Scientist: The target is HmoA, a heme-degrading monooxygenase from Betaproteobacteria. The site spans strands, helices and loops, and the binder is a nanobody.

Target: MRQATRENTPENAANNAKKQTRDTVRYDAQTFAHLQTGYAMYTSTFIFATRQLDERFYRLDETIATAAKAIPGYLGEESWENASTGLTSNVYYWASLEALQALMQHPAHLEAKAAQANWLDGYQVIISEVLRTYGDAGFLHPAATHQVQGGPTAQAAPPAP

Starting binder: EVQLVESGGGLVKPGGSLRLSCAASGFTVSDALMAWFRQAPGKEREFVSAIAVGGGTFYVDSVKGRFTISRDNAKNSLYLQMNSLRAEDTAVYYCAAYVSPGRSRRGRTYWGQGTLVTVSS

Modelled complex:
């Protein structure tokens, strides 16, 4: 499936409207210069505790992972595991809310959500808009695409210590 | 084994153009977040441009309108077309890939060795 050739109207309109609404929230100019980087970024985070997994779970999980990468606006993904709690956190990075919603509405995702009690002892979903990112370029992370203003948005680096 | 090999760097006058190439092996470029970084002498490495799996492109403001990132899936390669070059564009340019294989969702960064771009009279 070629996402680059898809028509680009309803999802873009919904994303623009939400972005516009957020941009009109009143804040002082210095505080929110950082929020207007020119590129939007959203995350969807799925935190879960596995009870038992079967072949159906693995097939759906692989289908969901493949589908996510095919969605226009997918920026990347990562997974973290906390061995002491048994929790897994899967994080997806998106350029638009429409892209995020496309995964949430994918048939394999809907099937997995409907059947999740067969596999999980619990889960939590978190949907976030990223306000800013920064880093030292020690590695490439999907968040690097949000660093669009030539470094930190502060006008000058603090004086060296 | 993943490898990224940059080429196309060189000496160019201000206002000139260069096209950087990055040949990838060990993964398919359309399956990864691909990016260019640069490091000028005495400075930290900085993000320049990226192209996401789905084709979205991103640029640091200082290069918008002058640089164009693209990829060629048939040649498994990433490109950076650099136009209207300035002295401040002088740097070693690095190709990078963030590859998230399969079910693990463990993204890993791979770097090329870099190609030098010098913009000078």

Colleague: All structures and outcomes here come from model predictions rather than experiments. Numbering is sequential along each chain, not an antibody scheme. Each variant is compared with the parent sequence, the best binder so far.

Scientist: What does R to T at position 105, in CDR3, do?

Colleague: Predicted affinity decreases. Arginine forms salt bridges with target D61 and E77 and hydrogen bonds with S79 and Y92. Short, neutral threonine only grazes S79, and a new bridge from binder R103 to target D61 apparently cannot compensate.

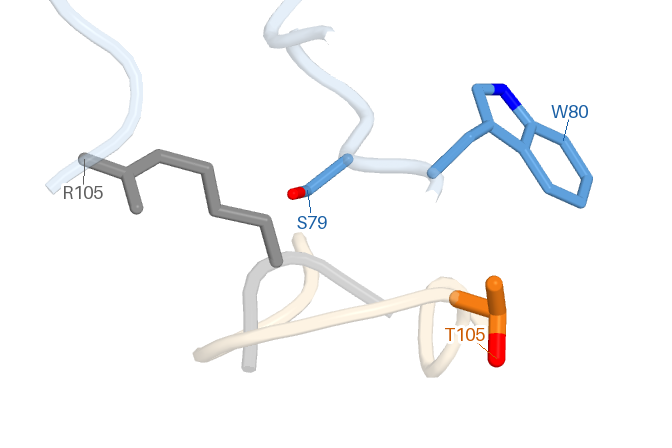
R to T at position 105 near target S79 and W80, with the old side chain gray, the new orange and the target blue. Each close-up shows one of several predicted models, with close polar atoms joined by dashes; the text counts only contacts that most of the models share.

Scientist: And A to L at position 50, in CDR2, with R to N at position 106, in CDR3?

Colleague: Predicted affinity is about unchanged, so the parent sequence stays. The binder shifts and leucine reaches target A144 and V148, but the salt bridge to target E81 disappears. Gain and loss may cancel.

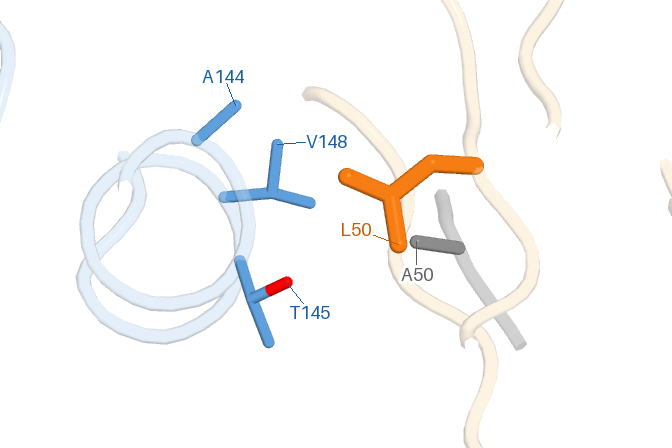
A to L at position 50, with target A144, T145 and V148.

Scientist: What about F to S at position 58, in CDR2, with A to Y at position 97, in CDR3?

Colleague: That is expected to hurt badly. No reliable binding arrangement emerges. Serine removes a ring that rests against target Y39, L75 and T145, while tyrosine adds bulk where alanine skims target L140. Either could be responsible.

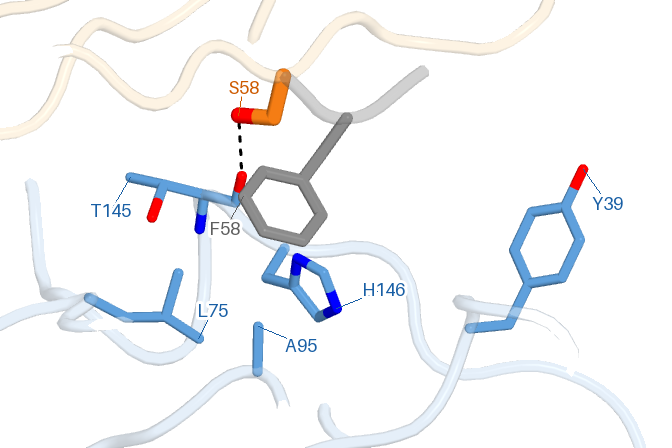
F to S at position 58, with target Y39, L75 and T145.

Scientist: L to R at position 33, in CDR1?

Colleague: The modelled interaction gets much weaker, and the binder's placement becomes uncertain. Leucine sits against target L140, P142 and T145, a largely nonpolar patch that probably accommodates a long, charged side chain poorly.

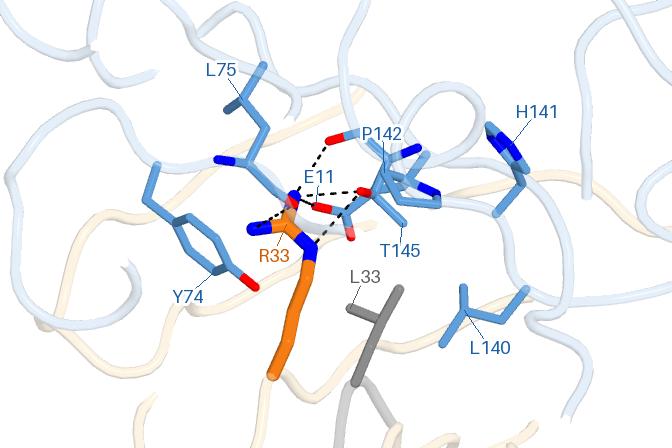
L to R at position 33, with target L140, P142 and T145.

Scientist: How does R to Y at position 103, in CDR3, fare?

Colleague: Predicted affinity holds roughly steady, and the replacement is not kept. The binder shifts, trading contact with target Y58 for E62, which suggests this arginine is dispensable.

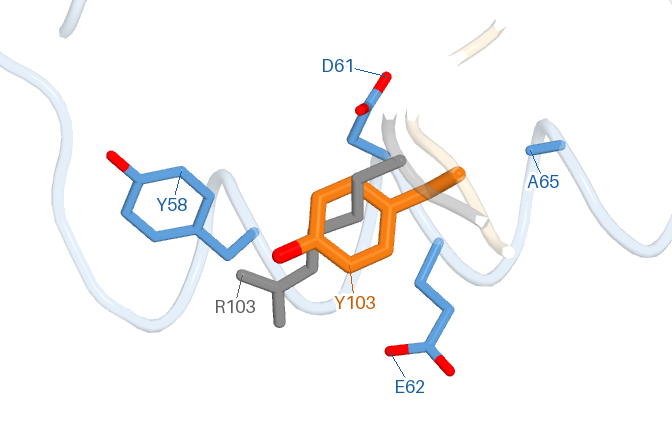
R to Y at position 103, with target Y58 and E62.

Scientist: F to Q at position 58, together with Y to I at position 98, in CDR3?

Colleague: Predicted affinity decreases sharply, leaving no trustworthy complex. Two aromatic rings go at once, one from target Y39, L75 and T145, the other from target L140, H141 and P142.

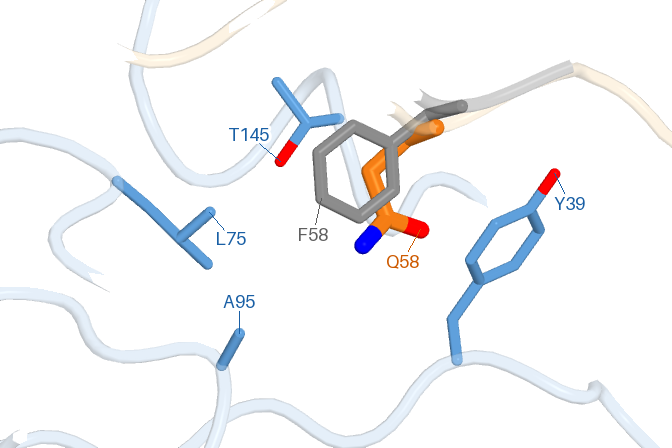
F to Q at position 58, with target Y39, L75 and T145.

Scientist: And Y to I at position 98 alone?

Colleague: It is expected to hurt, though less, so the glutamine probably adds to the previous loss. Isoleucine still contacts target L140, H141 and P142, but its side chain cannot make tyrosine's hydrogen bond to the target E77 backbone.

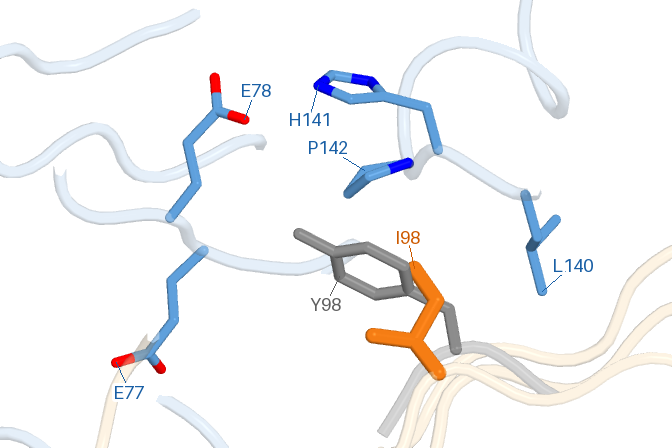
Y to I at position 98, with target E77, L140 and P142.

Scientist: What happens with L to F at position 33?

Colleague: The modelled interaction gets far weaker, with no dependable placement. Since both phenylalanine and arginine fare badly, the space beside target L140 and P142 probably limits size or shape.

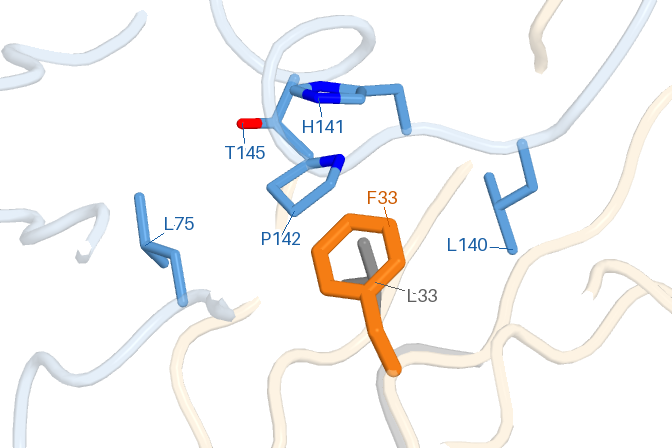
L to F at position 33, with target L140, P142 and T145.

Scientist: Y to R at position 98, with R to G at position 103?

Colleague: Predicted affinity increases, and this becomes the parent sequence. Arginine keeps the hydrogen bond to the target E77 backbone and still lies against L140 and P142. Glycine gives up target Y58, while binder A52 gains target L75. The contacts do not reveal which replacement matters.

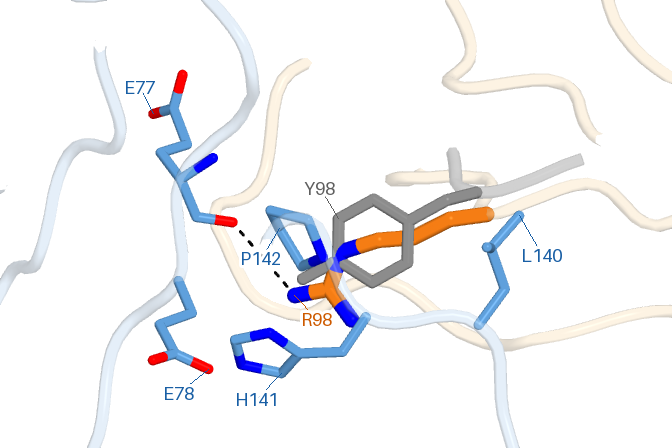
Y to R at position 98, with target E77, E78 and L140.

Scientist: A to W at position 52, in CDR2, with R to D at position 106?

Colleague: The modelled interaction gets weaker. Tryptophan adds a hydrogen bond to the target L75 backbone, but the binder shifts and its F58 loses target L75 and H146. Binder R106 has no stable contact in this parent sequence, though aspartate may suit the acidic surroundings poorly.

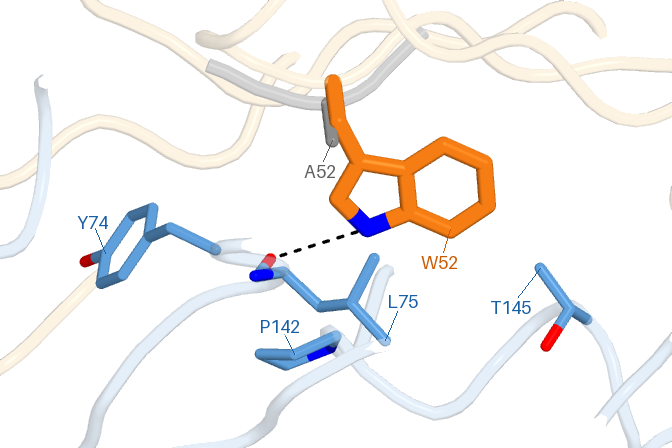
A to W at position 52, with target L75 and T145.

Scientist: How about R to V at position 105?

Colleague: A large decrease in predicted affinity follows. Valine merely brushes target E77, losing both salt bridges and the hydrogen bonds to target S79 and Y92. As with threonine, missing reach and charge are the likely cause.

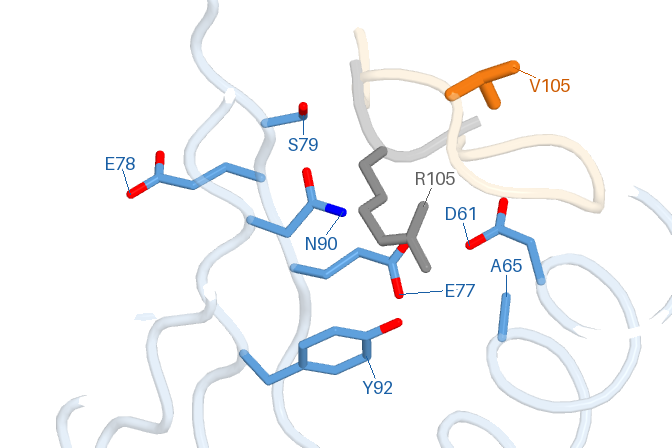
R to V at position 105, with target D61, E77 and Y92.

Scientist: G to L at position 56, in CDR2?

Colleague: This is expected to help, and it is carried forward. Glycine has no lasting contact, whereas leucine meets the nonpolar ring of target P72. The binder shifts, pairing its T57 backbone with target T153 and bringing its F58 against target P152, so some benefit may be indirect.

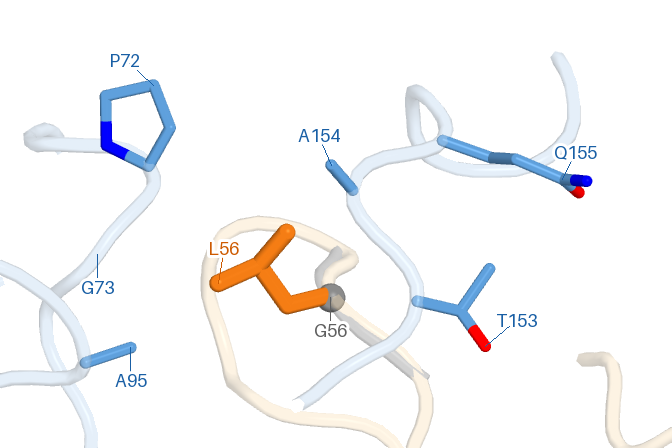
G to L at position 56, with target P72 and T153.

Scientist: I to M at position 51, in CDR2, with R to N at position 105?

Colleague: Predicted affinity decreases. Neither residue at 51 contacts the target consistently, while asparagine forfeits the bridges to target D61 and E77. The earlier variants make 105 the likelier cause.

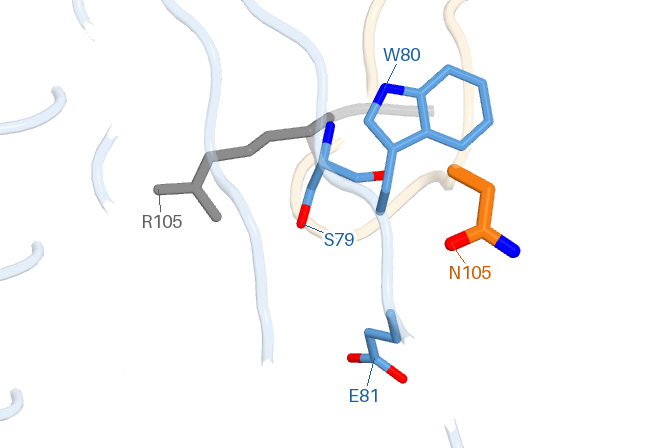
R to N at position 105, with target S79, W80 and E81.

Scientist: I to V at position 51, with G to P at position 107, in CDR3?

Colleague: The modelled interaction gets stronger, and both enter the parent sequence. Proline rests against target E78, where glycine has no steady partner, and may stiffen the loop. Valine makes no persistent target contact, but an indirect contribution remains possible.

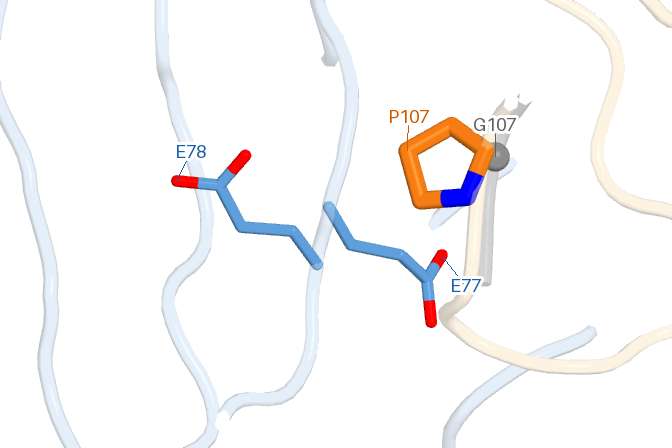
G to P at position 107, with target E77 and E78.

Scientist: R to Y at position 98, with P to N at position 107?

Colleague: Together they are expected to hurt. In this parent sequence, binder R98 forms a salt bridge with target E78, which proline also touches. Both new residues hydrogen bond to the target E77 backbone, but neither holds E78, which may explain the decline.

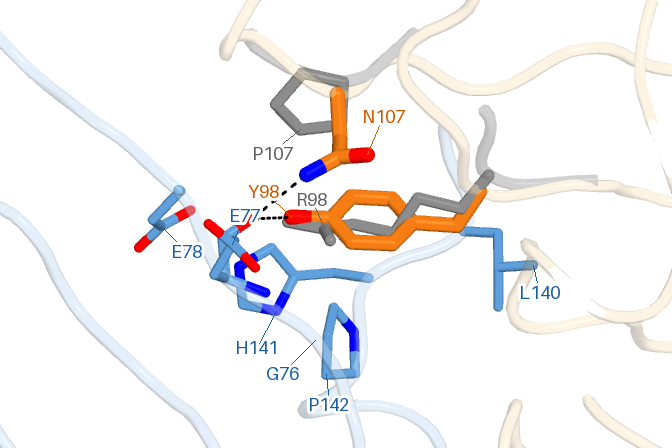
R to Y at position 98 and P to N at position 107, with target E77 and E78.

Scientist: What does F to M at position 58 do?

Colleague: The modelled interaction gets weaker. Methionine retains target L75 and T145 but loses Y39, V148 and P152, and the shifted binder loses its backbone pairing with target T153. A broad ring seems to span this patch better than a flexible chain.

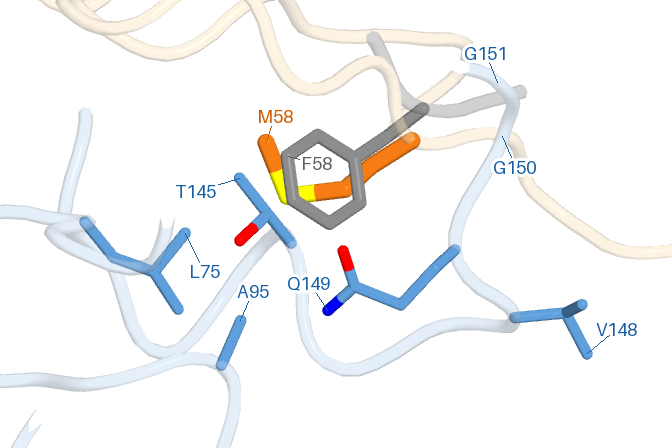
F to M at position 58, with target L75, T145 and V148.

Scientist: L to E at position 56, with R to Q at position 98?

Colleague: Predicted affinity decreases steeply. Glutamate abandons leucine's nonpolar contacts with target P72 and P152. Glutamine bonds to the target L140 backbone but loses E77 and E78. The binder also moves, and the two effects cannot be separated.

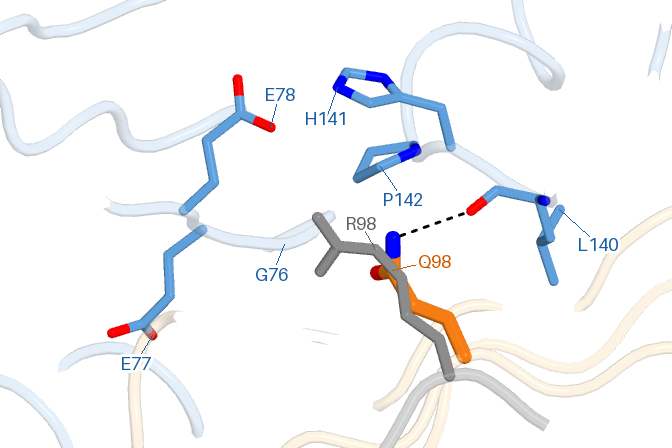
R to Q at position 98, with target E77, E78 and L140.

Scientist: And P to R at position 107?

Colleague: That replacement is expected to hurt. Arginine gains a salt bridge with target E77 but approaches the positively charged target K69. Proline's contact with E78 goes, and binder R105 loses its hydrogen bonds to target S79 and Y92, plausibly outweighing the gain.

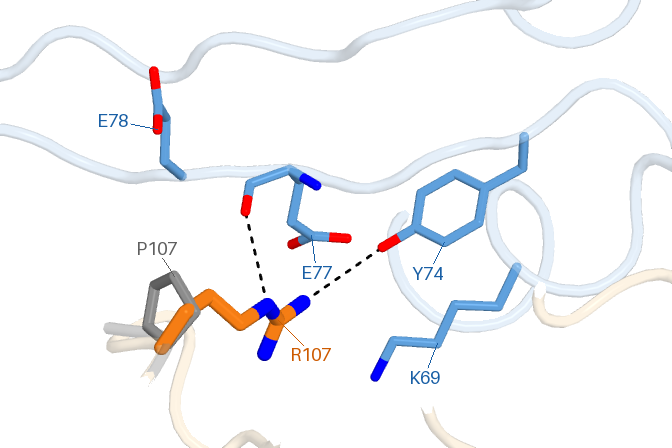
P to R at position 107, with target K69, E77 and E78.

Scientist: Which design is best overall?

Colleague: The one carrying V51, L56, R98, G103 and P107. Its predicted affinity is far above that of the start, and its interface is modelled with confidence.

Final binder: EVQLVESGGGLVKPGGSLRLSCAASGFTVSDALMAWFRQAPGKEREFVSAVAVGGLTFYVDSVKGRFTISRDNAKNSLYLQMNSLRAEDTAVYYCAARVSPGGSRRPRTYWGQGTLVTVSS

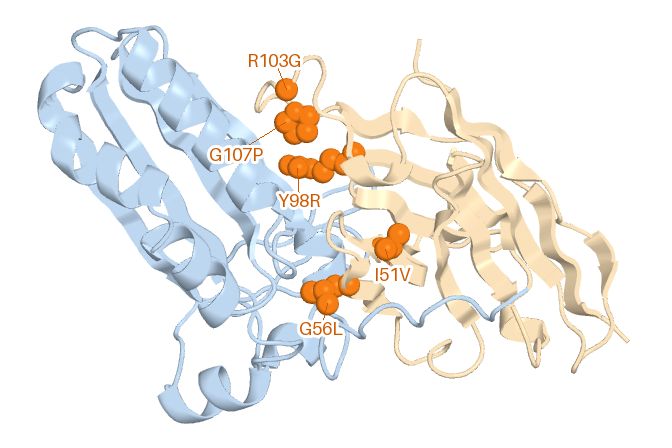
The final complex, with the target pale blue, the binder pale orange and the changed side chains as orange spheres.

Scientist: So what does this target want from a binder?

Colleague: The predictions favor long, positive side chains facing its acidic residues: binder R105 against target D61 and E77, and binder R98 against target E78 and the E77 backbone. They also favor nonpolar cover around target L140, from binder L33 and neighbors such as F37, an aromatic ring at binder position 58, and leucine at 56 against the target's prolines. Proline appears to suit 107, while 103 tolerates change.

They disfavor larger residues at 33, shorter neutral ones at 105, removal of the ring at 58, and new contacts that come at the expense of established ones.